# A minibinder around an exoribonuclease tryptophan

A tryptophan on a target helix stood at the centre of this site, surrounded by side chains from the binder's second and fourth helices. The target was a 3'-5' exoribonuclease Rv2179c-like domain-containing protein from Oceanospirillales, and its partner was an 85-residue minibinder. All structures and outcomes described here were computed, and none was tested experimentally.

Target sequence: MKTTPNEIMLDLETLDNKPTSAIIAIGAAAFNYDSDEMDTFYVNVHKWTSIAAGCTVDQGTLDWWARQGEAARTVLDAEDAIPLKEALKLFSDWVVKIRKSAHGMNVGIWGNDNTFDLTIMEHAFRVCNLPCPWNFWESRSVRTLVNVGMRLGVNPKKDIPREGVHHNAVDDSIHQVKYCKAIMVHIKWISSDLI

Starting binder sequence: RSRFSDLDDATSPREFIDLAGDAFEDFFRSRRGDDADADDELDELREAALRRLRRVGGDPQAERRIAALYAFARYYLQLQRQQQQ

Predicted structure:
């Protein structure tokens, strides 16, 4: 029970690089640092309903998508995409499920940088008039943890090969979980040597 | 014709904007990349959306959202055409 998922890694596919960015996919992985258990979430999002809600699109970002391989570009017009507000409700329900299963543990929410993925999601919840399913103090940054790890002599980005489809939000979430875990193992190892 | 009939279901500018997003999605889902009528159909969608918005009371913010949808739609149509060449 204390090893059920209590951390959520979030990754987005977007059409801009701003807090207001239009979302086209939401991927997430729920995990615990002390187990291999994982639960995943993935949904494709109608870009048109994101724009209608007030989210933004960047021409340079669209040009970047146009240069990607065909497998990566399929997210732009996914047949199973749903409206933004519906996608956010499904994600929120999934977060509630994780919290309920966490047995009173605090649930952290991670982004590759929380100032990108998490702020974009917060804006999306706000423009859809939906409550954000996490508290501001639960926000965590992968980049900060990686920086700490590198100062301690571990660089998991070099050592852990990427699996799955490049620019698939759930596969990217799973990949980021792997190197966060590798850093935490290293920190625990260093800590035991000092004691 | 009832191509954009879902827009008639709106009873407020807020409901209208949700349905307008869906209408633009349906436009791009239903078209082929080489459809010669696509520019004219997109203009028709914009005009139909503006007429129907006025029926639910109008709203300057909703008009800006329609303008943003249309501007992106024209750009995205051009981008899709470049991808197919």
């Amino acid at each position: 029970m204390k090893t059920t998922p209590n951390e959520i890694m979030l990754d987005l596919e977007t059409l801009d690089n701003k807090p207001t960015s239009a979302i086209i996919a939401i991927g997430a992985a729920a995990f615990n640092y002390d187990s291999d258990e994982m639960d995943t979430f993935y949904v494709n999002v109608h870009k048109w309903t994101s724009i209608a809600a007030g989210c933004t699109v960047d021409q340079g970002t669209l040009d970047w998508w146009a240069r990607q391989g065909e497998a990566a570009r399929t997210v732009l017009d996914a047949e199973d995409a749903i409206p933004l507000k519906e996608a956010l409700k499904l994600f929120s329900d999934w977060v509630v499920k994780i919290r309920k299963s966490a047995h009173g543990m605090n649930v952290g929410i991670w982004g590759n940088d929380n100032t990108f993925d998490l702020t974009i999601m917060e804006h999306a919840f706000r423009v859809c008039n939906l409550p954000c399913p996490w508290n501001f103090w639960e926000s965590r940054s992968v980049r900060t943890l990686v920086n700490v790890g590198m100062r301690l002599g571990v660089n998991p980005k070099k050592d852990i090969p990427r699996e799955g489809v490049h620019h698939n939000a759930v596969d990217d979430s799973i990949h980021q979980v792997k190197y966060c875990k590798a850093i935490m193992v290293h920190i625990k190892w260093i800590s035991s040597d000092l004691i | 014709r009832s191509r954009f009939s879902d827009l008639d279901d709106a009873t407020s500018p807020r409901e209208f904007i949700d349905l307008a997003g869906d209408a633009f999605e349906d436009f791009f889902r239903s078209r082929r990349g080489d459809d010669a009528d696509a520019d004219d159909e997109l203009d028709e969608l914009r005009e139909a959306a503006l007429r129907r918005l006025r029926r639910v009371g109008g709203d300057p913010q909703a008009e800006r959202r329609i303008a943003a949808l249309y501007a992106f739609a024209r750009y995205y149509l051009q981008l899709q055409r470049q991808q197919q060449q």

The tryptophan was target Trp48. Below, residues belong to the binder unless they are identified as the target's.

## Trp48 and its surroundings

The first design made the edit Phe28→Asp in helix 2, where the phenyl ring had rested against target Trp48. Predicted binding was improved, and this design became the current lead. Asp28 stayed against the tryptophan and added a hydrogen bond to it. An indole NH is a good donor for a carboxylate, which may have outweighed the nearby negative charge of target Asp77.

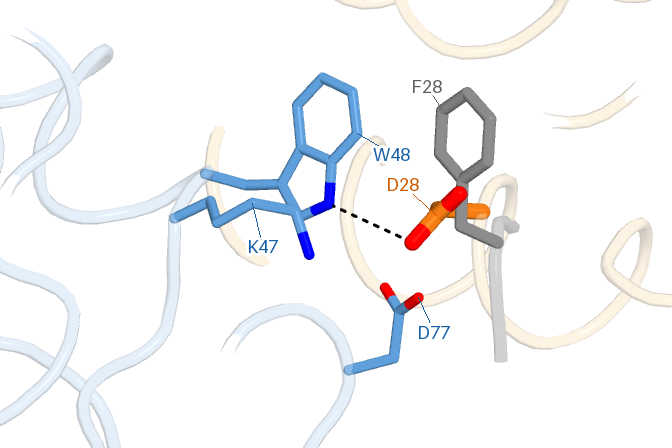
Phe28→Asp beside target Lys47, Trp48 and Asp77, with the old side chain in gray, the new one in orange and target residues in blue. Dashes in these pictures mark polar contacts in a single prediction; the text counts only contacts that most of the models share.

Ala71→Leu + Leu79→Gln altered helix 4. Ala71 had made no consistent contact, while Leu79 had grazed target Leu62, Asp63 and Ala66. The design greatly underperformed the current lead in silico. The model could not place it reliably, so no contacts were available to explain the loss.

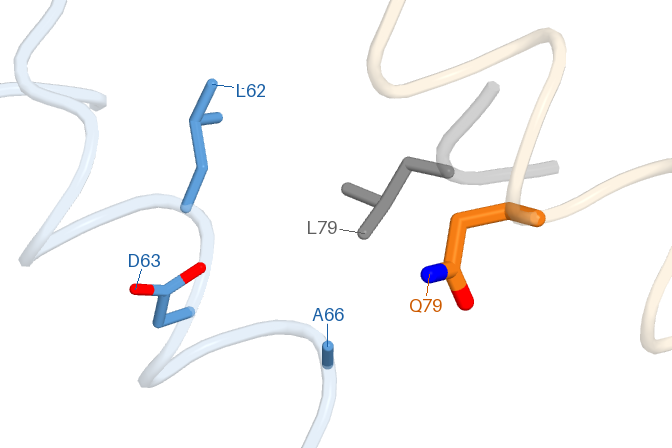
Leu79→Gln with target Leu62, Asp63 and Ala66.

Gly21→Met + Leu69→Phe enlarged a residue on each contacting helix. Gly21 in helix 2 had lain just within reach of target Trp48, Thr49 and Ala52, and Leu69 in helix 4 had nestled against target Trp48, Ile51 and Ala52. Predicted binding was sharply reduced, and no dependable complex emerged. Crowding near the tryptophan was plausible, but either edit could have caused it.

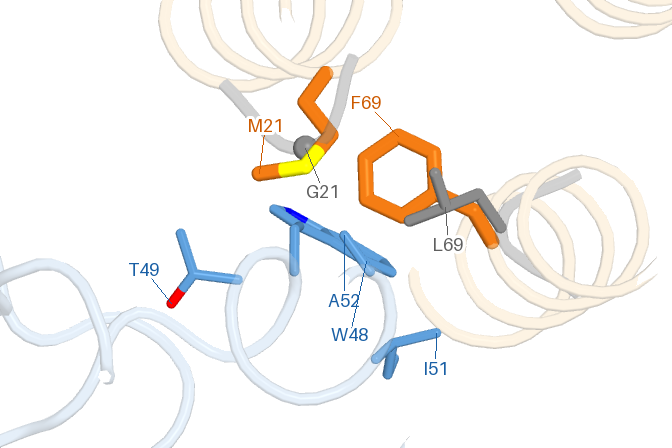
Gly21→Met + Leu69→Phe with target Trp48, Thr49, Ile51 and Ala52.

## Polar contacts along helix 4

In Arg65→Lys + Tyr75→His, both original residues had formed hydrogen bonds. Arg65 had bonded to the backbone of target Ala52 and Ala53 and touched target Gly54, while Tyr75 had bonded to target Asp63 and leaned on target Gln59 and Leu62. By the model, this design was much less likely to bind. Its placement was uncertain, perhaps because the shorter side chains fell short of their partners.

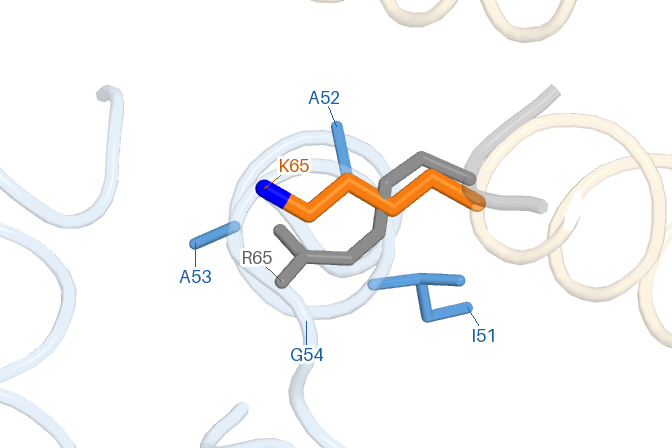
Arg65→Lys with target Ile51, Ala52, Ala53 and Gly54.

## The patch formed by target Trp48, Ile51 and Ala52

Phe24→Ile + Leu69→Phe changed two neighbours of target Trp48, removing a ring from helix 2 and adding one to helix 4. The modelled interface deteriorated severely, leaving no trustworthy arrangement. This pair alone could not show which edit mattered.

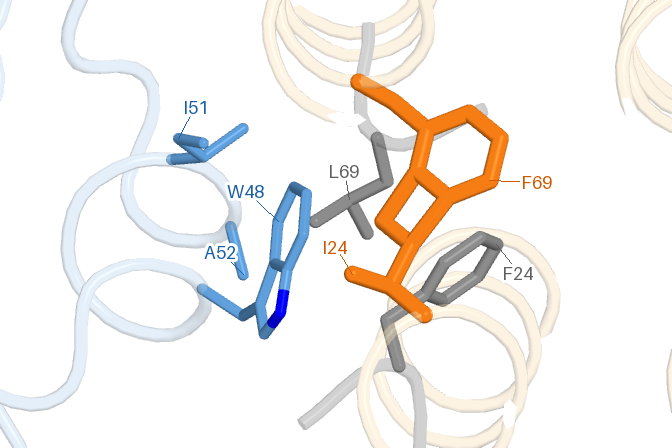
Phe24→Ile + Leu69→Phe with target Trp48, Ile51 and Ala52.

Leu69→Phe was then made by itself, replacing only the leucine against target Trp48, Ile51 and Ala52. The result was expected to be a far weaker binder and had no reliable docking position. This edit was therefore enough to account for the losses in both earlier pairs containing it, though their other edits were not cleared. A broad, rigid ring probably fitted this patch less well than leucine.

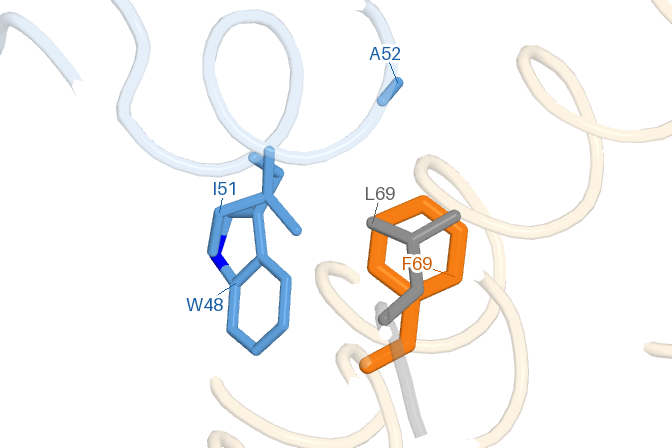
Leu69→Phe with target Trp48, Ile51 and Ala52.

## From target Ala52 across to Leu62

The next design carried Ile17→Met + Tyr75→Phe. Ile17 in helix 2 had touched target Ala52, and Tyr75 had lain on target Gln59 and Leu62 while bonding to target Asp63. Predicted binding was greatly improved, and both edits joined Asp28 in the current lead.

The binder shifted on the target. Met17 still touched target Ala52, while Phe75 now met target Leu62, Trp65, Ala66 and Leu76. Glu25 moved its hydrogen bond from target Trp48 to target His46, and Asp28 lost both its bond to the tryptophan and its closeness to target Asp77. Tyr76 gained contact with target Trp48 and a bond to the backbone of target Leu76. Removing the hydroxyl may have let ring 75 settle into a more hydrophobic spot, although neither edit was tested alone.

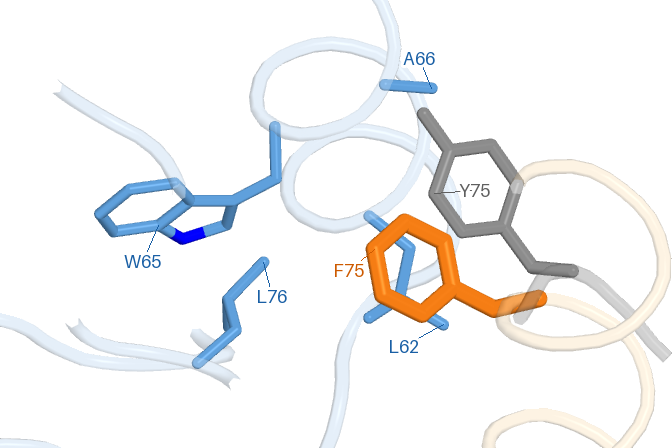
Tyr75→Phe with target Leu62, Trp65, Ala66 and Leu76, the old binder superimposed on the new pose.

Phe24→Met + Leu79→Asn replaced a ring on target Trp48 and a leucine that now rested on target Ala66 and Arg73. The design underperformed by a wide margin in silico, and no convincing complex formed. Lost aromatic packing, lost hydrophobic reach or both could have been responsible.

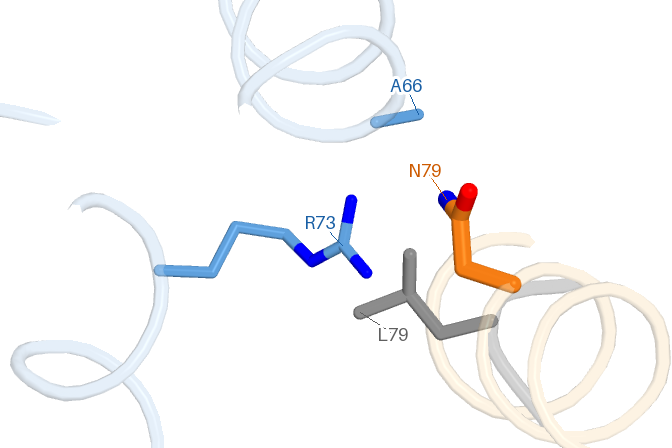
Leu79→Asn with target Ala66 and Arg73, the variant superimposed on the earlier design's pose.

## The middle of helix 4

Leu69→Arg + Tyr76→Leu came next. Leu69 had contacted target Trp48 and Ile51, and Tyr76 had touched the same tryptophan while bonding to the backbone of target Leu76. Predicted binding was heavily reduced, with no settled placement. Putting a charge on a nonpolar patch was probably costly, and leucine could not supply the tyrosine's hydrogen bond.

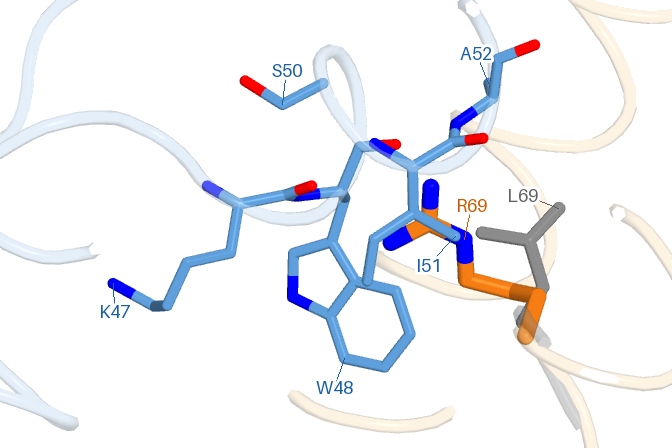
Leu69→Arg with target Lys47, Trp48, Ser50, Ile51 and Ala52, the variant overlaid on the earlier design's pose.

Arg65→Tyr + Phe72→Lys replaced the arginine bonded to the backbone of target Ala52 and a ring set among target Leu15, Lys47, Trp48, Ile51 and Leu62. The model judged this design far less likely to bind and could not position it with confidence. A lysine in that largely hydrophobic hollow, near target Lys47, was a plausible cause, as was the missing arginine.

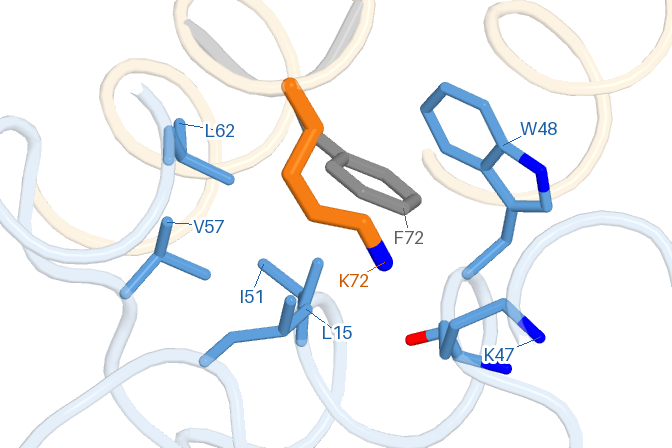
Phe72→Lys with target Leu15, Lys47, Trp48, Ile51, Val57 and Leu62, the variant overlaid on the earlier design's pose.

Ala71→Leu + Phe72→Leu changed the same ring along with its neighbour, which had only brushed target Gln59 and Leu62. The modelled interface improved, and both edits were carried into the current lead. Leu71 now sat against target Gln59 and Leu62. Leu72 kept target Lys47, Trp48 and Ile51 but gave up target Leu15 and Leu62, and Tyr76 gained packing and a hydrogen bond with target Lys47. Two leucines may have spread hydrophobic bulk more suitably than an alanine and a ring.

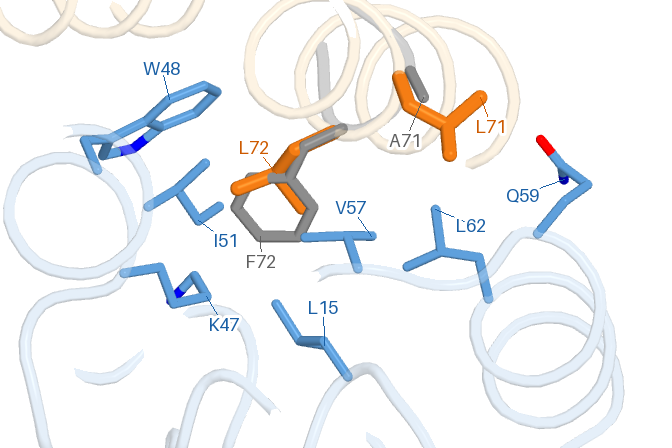
Ala71→Leu + Phe72→Leu with target Leu15, Lys47, Trp48, Ile51, Val57, Gln59 and Leu62.

## Target Lys47, Trp48 and the rim

Tyr76→Phe + Gln82→Leu removed two polar groups from helix 4. Tyr76 had touched target Trp48 and bonded to target Lys47 and the backbone of target Leu76, while Gln82 had bonded to the backbone of target Ala66. The design was expected to be a much weaker binder. Phe76 still touched target Lys47 and Leu76 but made no hydrogen bonds, and Leu82 found no lasting partner. Phe75 also lost target Trp65, and Asp28 again lay near target Asp77. The missing hydrogen bonds were the likeliest explanation.

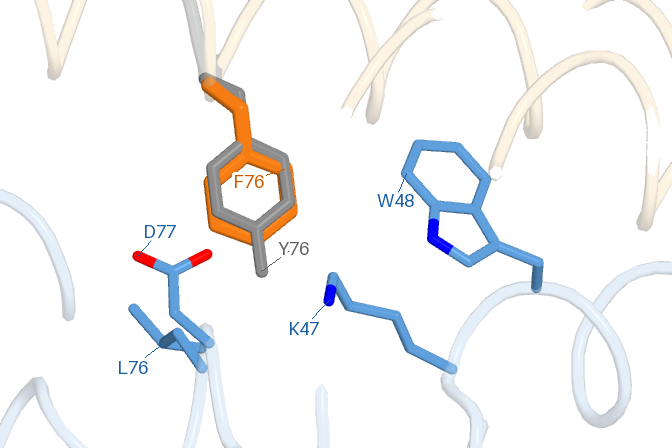
Tyr76→Phe with target Lys47, Trp48, Leu76 and Asp77.

In Gly21→Met + Leu79→Gln, the glycine had skimmed target Trp48 and Ala52, and the leucine had rested on target Arg73. Predicted binding was reduced. Met21 reached target Trp48, Thr49 and Ala52, and Gln79 hydrogen-bonded to target Arg73. However, Phe75 lost target Trp65, and Tyr76 lost its packing against target Trp48 and Leu76. The new contacts seemingly came at the expense of more useful ones.

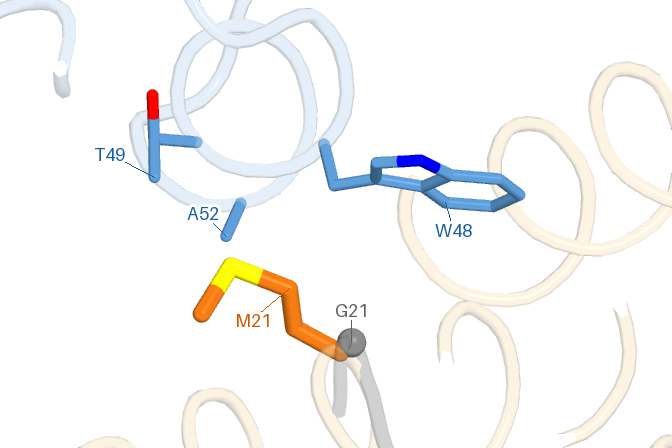
Gly21→Met with target Trp48, Thr49 and Ala52.

Glu25→Asp + Tyr76→Glu shortened the helix 2 acid bonded to target His46 and replaced the tyrosine lying against target Lys47, Trp48 and Leu76. This design underperformed the current lead in silico. Asp25 kept the histidine bond, and Glu76 formed a salt bridge with target Lys47 but sat close to target Asp77. Phe75 again lost target Trp65. Charge repulsion and the lost backbone bond may have outweighed the salt bridge.

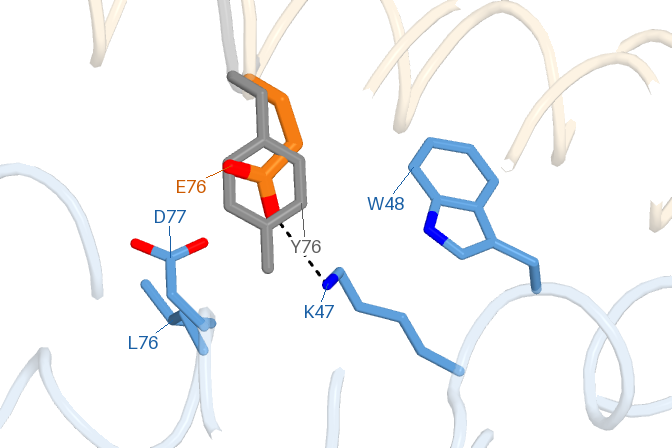
Tyr76→Glu with target Lys47, Trp48, Leu76 and Asp77.

Leu69→Phe was tried alone on the current lead, whose leucine touched target Trp48 and Ile51. The modelled interface deteriorated, though less severely than with the same edit earlier. Phe69 kept both partners and added target Ala52, but Ala73 and Tyr76 lost the tryptophan. Tyr76 also exchanged packing against target Leu76 for contact and a hydrogen bond with target Asp77. The larger ring apparently disturbed its neighbours, at a cost that depended on the surrounding sequence.

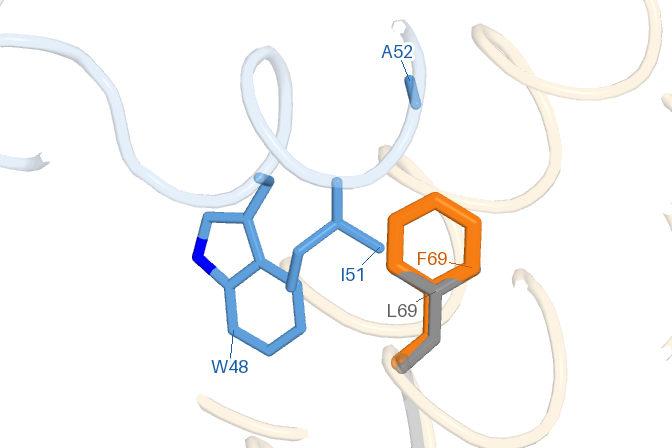
Leu69→Phe with target Trp48, Ile51 and Ala52.

## The interface as a whole

The best design overall carried Ile17→Met + Phe28→Asp + Ala71→Leu + Phe72→Leu + Tyr75→Phe. It was expected to be a much stronger binder than the starting design, and its interface was modelled with confidence.

Final binder sequence: RSRFSDLDDATSPREFMDLAGDAFEDFDRSRRGDDADADDELDELREAALRRLRRVGGDPQAERRIAALYLLARFYLQLQRQQQQ

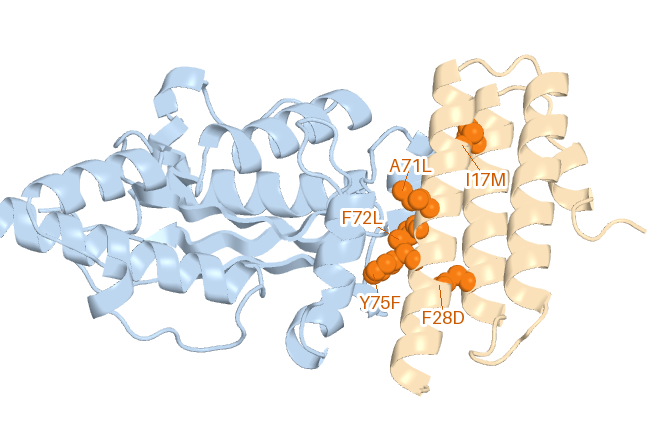
The final complex, with the target in pale blue, the binder in pale orange and side chains that differ from the start as orange spheres.

The predictions favored a binder that enclosed target Trp48 with Phe24, Glu25 and Asp28 from helix 2 and Leu69, Leu72, Ala73 and Tyr76 from helix 4. Leucine was preferred to phenylalanine at position 69, and aspartate to phenylalanine at 28. Other preferences rested on paired edits and were less certain: leucines at 71, 72 and 79, and a nonpolar ring at 75 facing target Leu62 and Trp65.

Around this core, the model favored keeping the hydrogen-bonding side chains of Glu25, Arg65, Tyr76 and Gln82, the last three of which reached the target's backbone. It disfavored designs with extra bulk at 21 or 69, positive charge at 69 or 72, an amide at 79, or replacements for Phe24 and Tyr76. An added contact did not improve predicted binding when it came with poorer packing at Phe75 and Tyr76.